User: The target is a DUF2171 domain-containing protein from Streptomyces: MTDERPPIGETVRDEETGRVGEVTGHHGRYVQLRPLLGGREWDAEPARLRQVSTTELLSARVAALNSLTRRTSST
My starting antibody Fv is: VH: EVQLQQSGAELVKPGASVKLSCKASGYTFTDHLMHWVKQRPGRGLEWIGRIYPEKGKVKYNLKFKSKATLTVDKPSSTAYMQLSSLTSEDSAVYYCARGAPWRFGGLAYWGQGTTLTVSS VL: QAVVTQESALTTSPGETVTLTCRSSTGAAVTLGHVNWVQEKPRHLFTGLIGGTSNRGPGVPARFSGSLIGNKAALTITGAQTEDEAIYFCALGAQDVWVFGGGTKLTVL

Predicted starting complex, target first:
Amino acid sequence: MTDERPPIGETVRDEETGRVGEVTGHHGRYVQLRPLLGGREWDAEPARLRQVSTTELLSARVAALNSLTRRTSST
Amino acid sequence: EVQLQQSGAELVKPGASVKLSCKASGYTFTDHLMHWVKQRPGRGLEWIGRIYPEKGKVKYNLKFKSKATLTVDKPSSTAYMQLSSLTSEDSAVYYCARGAPWRFGGLAYWGQGTTLTVSS
Amino acid sequence: QAVVTQESALTTSPGETVTLTCRSSTGAAVTLGHVNWVQEKPRHLFTGLIGGTSNRGPGVPARFSGSLIGNKAALTITGAQTEDEAIYFCALGAQDVWVFGGGTKLTVL
């Protein structure tokens, strides 16, 4: 088991951009990432990626859902 | 096992330059950032900068931008820090430290330190 | 500019829970993922304990945990052992640029 790259499905923070994303693949030396609620993927160098904690991930998901709920309507 | 072996103690005169080395083993050298840290006698740590060995890209603490130069030699898995225009303020223990795998996100592995003494 | 502040010294006993804290001098909130804790033992033996605010480093015992408490970062040792006597530095930073605190000397008696 290598600690060099996060496995597909893992959630990480890209320290270059400050963005949190889910790993969707590996391409050459790069890790492909997707925003938590979907959208345009980006490539990141493994050396700049950091594990997010469960608390960090929950907070990011809650913030994203709250923003989306506020925009789309109240039910 | 991850190991960072630093060069031996240095005694140098003011105004000179010195090049400290840090040889890495036990991991893929080009996949992790390498950081350099200064510890003054007694206590206290200062982050000097870091280098990404794959690309040779460096980021410096502004306090050290004109003092330190970070380089690597990929074939030997060795990082270097050159300190220029030495003064007594540069007397310290200097460490290299590897950036952790993505799982950790911190300075997991440290070298043993190199003591630099700047004396007339 | 920003100074990272830690307790200068703390004393605990084997088996006790002790919490070390770390904050920015500006009072700015310590953000998730930007706190690191490092242990220094005698003869310049440095070990990364916590990265990313709460992620335990390789081989670090489970008694060490990192968290945020209010606007401070915290390192908690649950069930301190005599071997935990050391100096503990926190570092605050983003994008792998770090500012270290002055260190906390932990004595275990």
How does it sit?

Expert: All structures and outcomes here are computed, not measured. Numbering is sequential along each chain, with HC and LC marking the antibody's heavy and light chains.

HC Trp102, in CDR-H3, nestles among target residues including Pro6, Pro7, Val12 and Leu49. HC Leu33 and Tyr52 cover target Ala47, while HC Asp31 and Glu54 form salt bridges with target Arg29. The LC adds hydrogen bonds to target Glu15 and Arg50.

User: What does LC N55S do?

Expert: It is predicted to impair binding. LC Asn55, in CDR-L2, only grazes target Gln51, and the serine design cannot be placed reliably, so the contacts leave the loss unexplained.

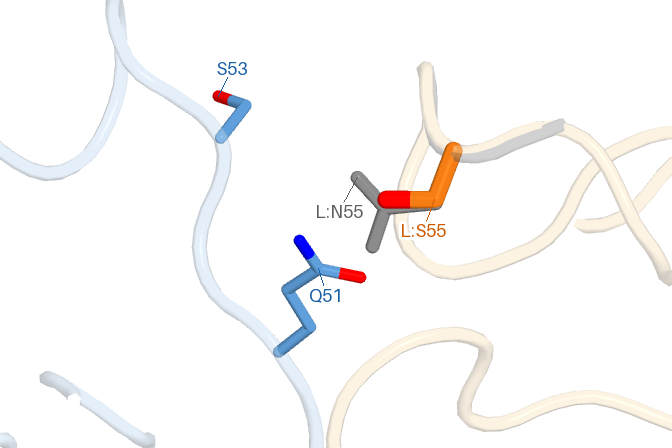
LC N55S overlaid on the earlier pose near target Gln51 and Ser53, with the old side chain gray, the new orange and the target blue. In every panel, a dashed line is a polar contact in that particular model; the text counts only contacts that most of the models share.

User: And HC Y52F?

Expert: This replacement is predicted to impair binding. HC Tyr52, in CDR-H2, hydrogen-bonds to target Arg29 and Glu45. Phenylalanine keeps the ring without the hydroxyl, suggesting those bonds matter here, though its pose is uncertain.

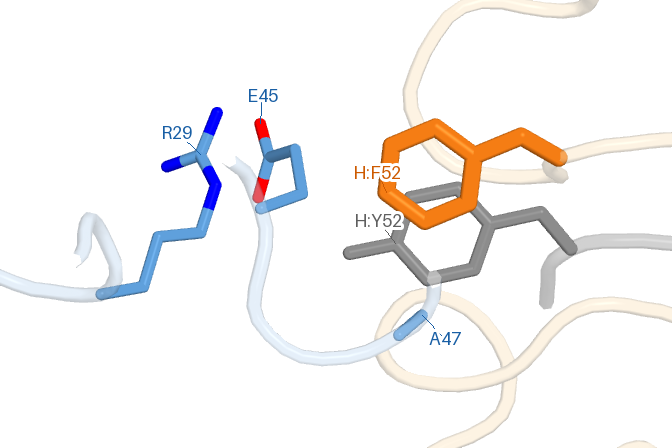
HC Y52F with target Arg29, Glu45 and Ala47.

User: What about LC L32Y?

Expert: The prediction is impaired binding. LC Leu32, in CDR-L1, just brushes target Glu56. Tyrosine is larger and more polar, but without a dependable pose the cause is unclear.

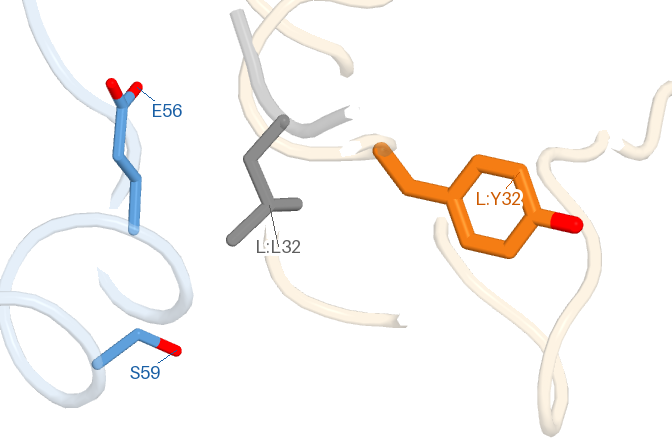
LC L32Y with target Glu56 and Ser59.

User: How does LC L32F/N55D fare?

Expert: The pair is predicted to impair binding, so the starting design remains the incumbent. Both original residues have only marginal contacts, and the new arrangement is unresolved, so neither replacement can be singled out.

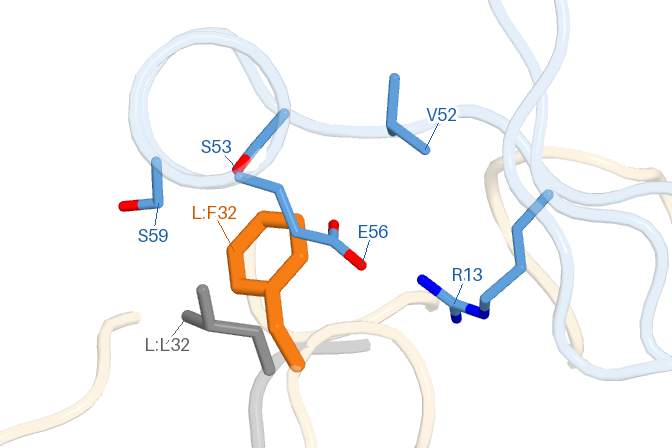
LC L32F overlaid on the earlier pose near target Val52, Ser53 and Glu56.

User: What about HC E54F with LC Q95N?

Expert: This design is predicted to improve binding and becomes the incumbent. In CDR-H2, HC Phe54 gives up glutamate's salt bridge but still rests against target Arg29, and aromatic rings often suit arginine's flat, charged end. In CDR-L3, LC Asn95 loses the hydrogen bond to target Glu15.

Elsewhere, HC Asp31 no longer sits near the like charge of target Glu4, while LC Asp96 approaches that of target Glu15. Either replacement could account for the gain.

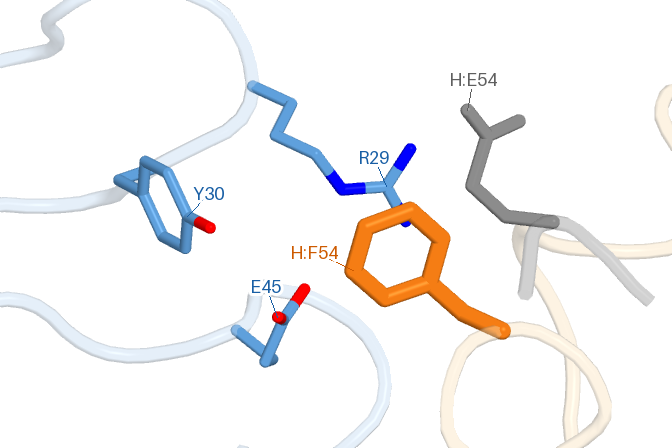
HC E54F with target Arg29, Tyr30 and Glu45.

User: And HC W102K?

Expert: It is predicted to impair binding severely. The incumbent's HC Trp102 lies against target Arg5, Pro6, Pro7, Glu10, Leu49, Arg50 and Gln51. Lysine yields no reliable pose, and a thin, charged chain probably cannot substitute for that broad ring.

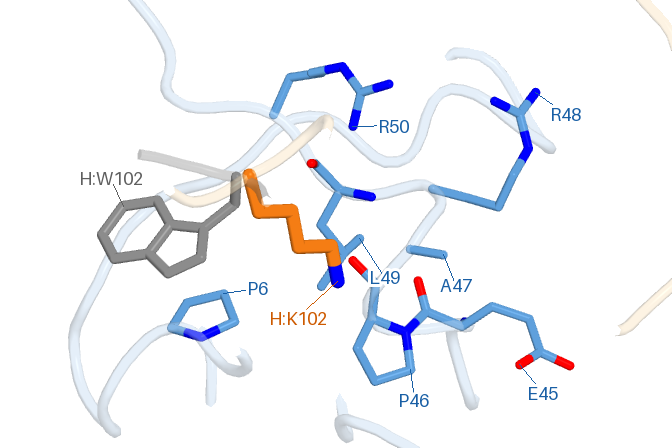
HC W102K overlaid on the earlier pose near target Pro6, Leu49 and Arg50.

User: What does HC W102V do?

Expert: Valine is also predicted to impair binding. Its placement is uncertain, but a small hydrophobic side chain presumably cannot span the patch from target Pro6 to Leu49 as tryptophan does.

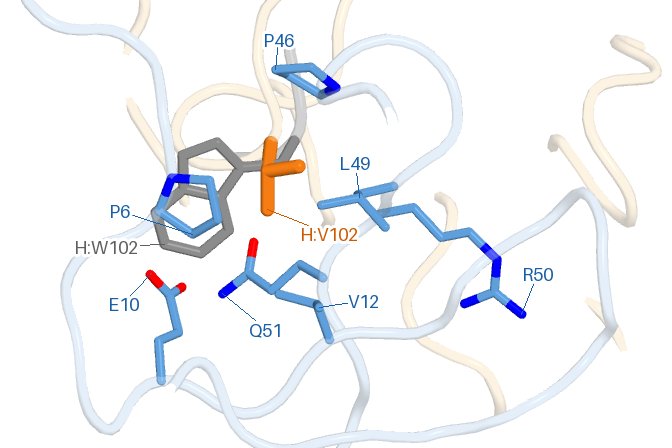
HC W102V with target Pro6, Val12 and Leu49.

User: How about HC F104I with LC P58E/D96E?

Expert: Together they are predicted to impair binding greatly. HC Phe104 and LC Pro58 have no consistent target contact, whereas LC Asp96 forms a salt bridge with target Arg48 and lies near target Glu15. A longer acid might upset that balance, but the design has no trustworthy pose and the effects cannot be separated.

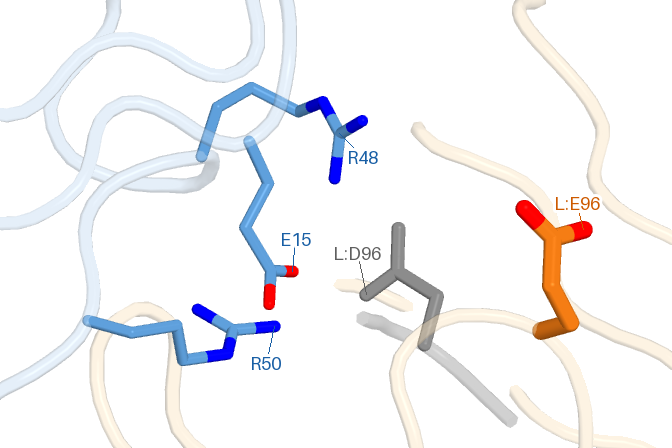
LC D96E overlaid on the earlier pose near target Glu15, Arg48 and Arg50.

User: And LC L32F alone?

Expert: Predicted binding is essentially unchanged, and the incumbent stays. Leucine skims target Ser53, while phenylalanine skims target Arg50 and Glu56. This tolerance casts suspicion on LC N55D in the earlier pair, and on the hydroxyl in LC L32Y, although the background has since changed.

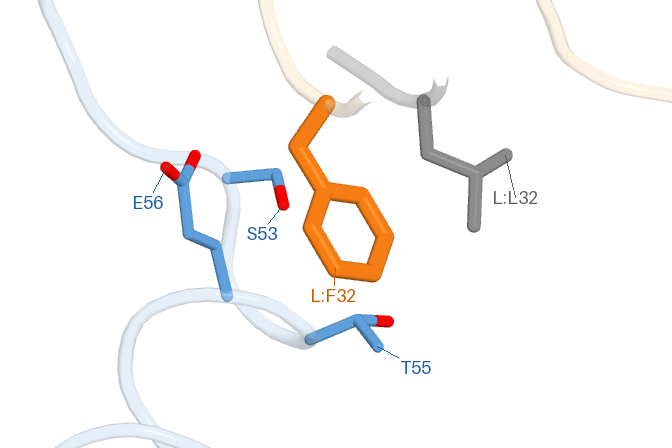
LC L32F near target Ser53, Thr55 and Glu56, with the old binder overlaid on the new pose.

User: What happens with HC W102E?

Expert: Glutamate is predicted to impair binding sharply, and no clear pose emerges. It probably sacrifices the ring's packing while bringing charge to a partly nonpolar patch beside target Glu10. Both charged replacements fare worse than valine, which fits that reading.

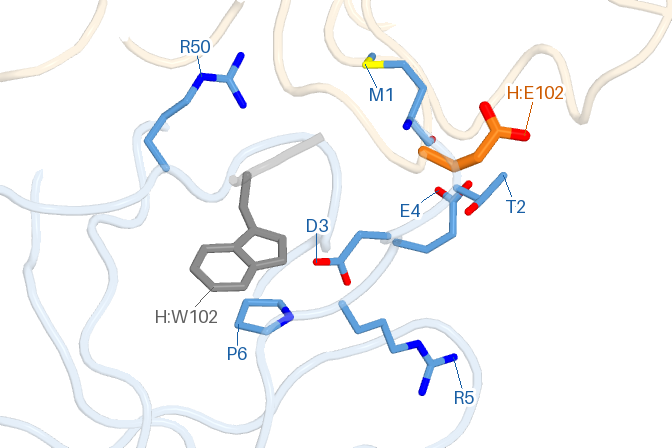
HC W102E overlaid on the earlier pose near target Glu4, Arg5 and Pro6.

User: And HC Y52L/P101R?

Expert: A large impairment of binding is predicted. Leucine cannot reproduce the hydrogen bonds from HC Tyr52 to target Arg29 and Glu45. HC Pro101 has no persistent contact in the incumbent but may shape CDR-H3. With the pose undetermined, either loss could be responsible.

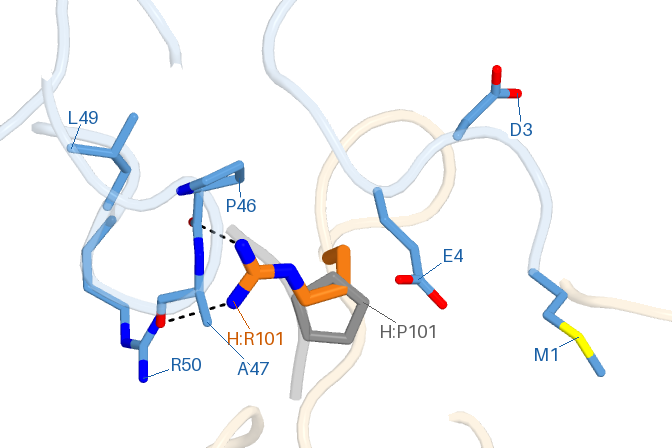
HC P101R with target Asp3, Glu4, Pro46 and Ala47.

User: What about HC L33F/K57D with LC G33P?

Expert: The combination is predicted to improve binding, making it the incumbent. In CDR-H1, HC Phe33 presses against target Ala47 and Arg48, which leucine hardly reached in the previous incumbent. HC Asp57 trades lysine's salt bridge to target Glu16 for one to target Arg48, which LC Asp96 releases. LC Pro33 lightly meets target Gln51 and Glu56, where glycine had no lasting contact.

Fuller packing and the new charge pairing plausibly help, but no replacement is isolated.

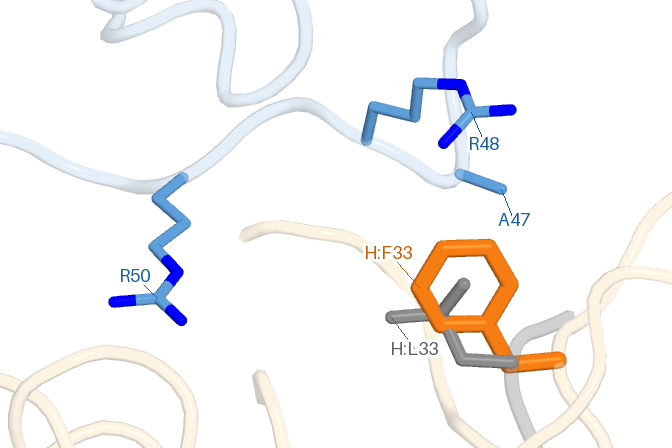
HC L33F with target Ala47, Arg48 and Arg50.

User: How does HC Y52W/F54K/P101F fare?

Expert: It is predicted to impair binding heavily. It removes the HC Tyr52 hydroxyl, puts a positive charge where HC Phe54 meets target Arg29, and replaces HC Pro101, now against target Asp3. Any of these could hurt, and there is no dependable pose to distinguish them.

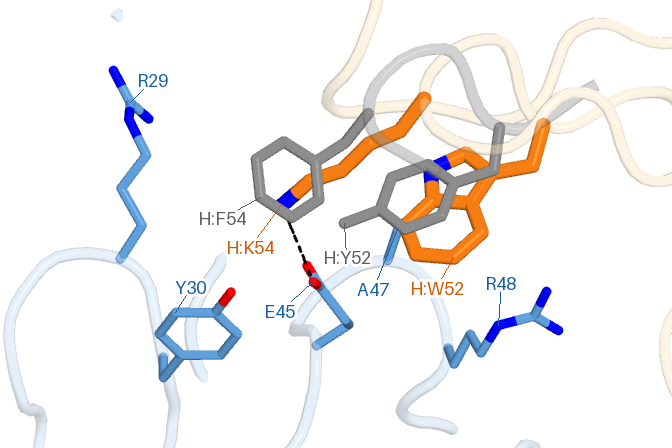
HC Y52W/F54K with target Arg29, Glu45 and Ala47.

User: And HC F33A/W102H with LC H34P?

Expert: This design is predicted to impair binding drastically. The HC replacements shrink the side chains covering target Ala47 and the Pro6 patch, while LC His34 had leaned on target Arg50. The new geometry is uncertain. Losing tryptophan is a likely contributor, given the single replacements there.

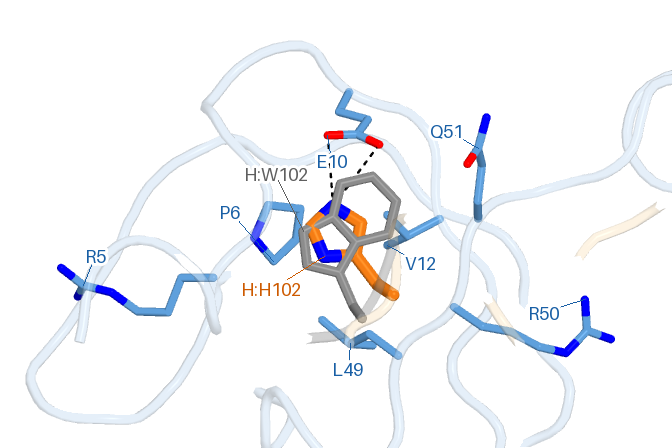
HC W102H with target Pro6, Val12 and Leu49.

User: What does HC F104S do?

Expert: It is predicted to improve binding greatly and gives the new incumbent. HC Phe104, in CDR-H3, had no stable target contact, whereas serine fits against target Arg50 and Gln51 and hydrogen-bonds to the latter's backbone.

The pose also shifts. HC Arg98 gains a salt bridge with target Glu4, HC Trp102 hydrogen-bonds to that residue's backbone, and HC Pro101 gains a backbone hydrogen bond with target Ala47. HC Arg50 moves clear of target Arg48's like charge, while HC Tyr52 loses its hydrogen bonds. The smaller side chain may let the loop settle closer.

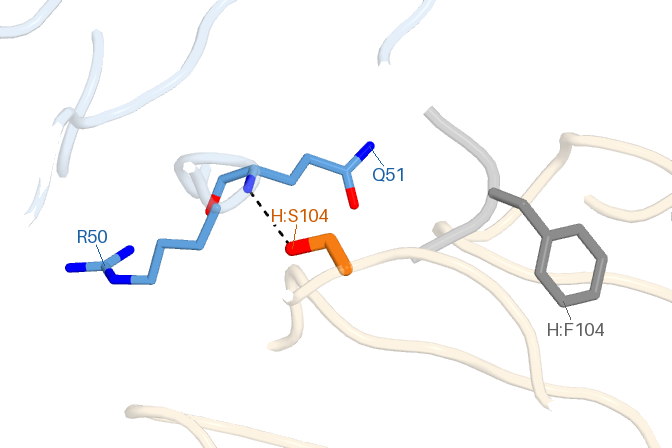
HC F104S near target Arg50 and Gln51, with the old binder overlaid on the new pose.

User: Which design is best overall?

Expert: The one carrying HC L33F/E54F/K57D/F104S and LC G33P/Q95N, with a confidently modelled interface and far better predicted binding than the start: VH: EVQLQQSGAELVKPGASVKLSCKASGYTFTDHFMHWVKQRPGRGLEWIGRIYPFKGDVKYNLKFKSKATLTVDKPSSTAYMQLSSLTSEDSAVYYCARGAPWRSGGLAYWGQGTTLTVSS VL: QAVVTQESALTTSPGETVTLTCRSSTGAAVTLPHVNWVQEKPRHLFTGLIGGTSNRGPGVPARFSGSLIGNKAALTITGAQTEDEAIYFCALGANDVWVFGGGTKLTVL

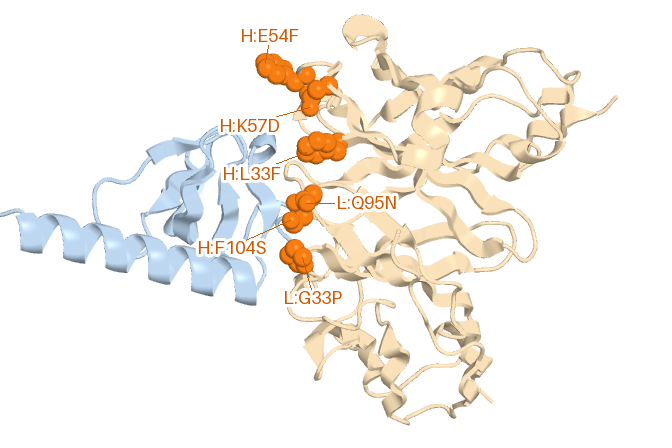
The final complex, with the target pale blue, the binder pale orange and side chains differing from the start as orange spheres.

User: What does this target want from a binder?

Expert: The predictions favor an interface carried by CDR-H3: a broad tryptophan at HC 102 against target Pro6, Pro7, Val12 and Leu49, and a small, polar serine at HC 104 beside target Gln51. HC Pro101 and Arg103 bond to the target's backbone, while HC Arg98 and Asp31 supply opposite charges for target Glu4 and Arg29.

They also favor HC Phe33 and Tyr52 as aromatic cover for target Ala47, although the phenylalanine's benefit is never isolated. They disfavor small or charged side chains at HC 102, a bulky ring at HC 104 and, at least in the earlier pose, replacing HC Tyr52 or LC Asn55, or putting tyrosine at LC 32.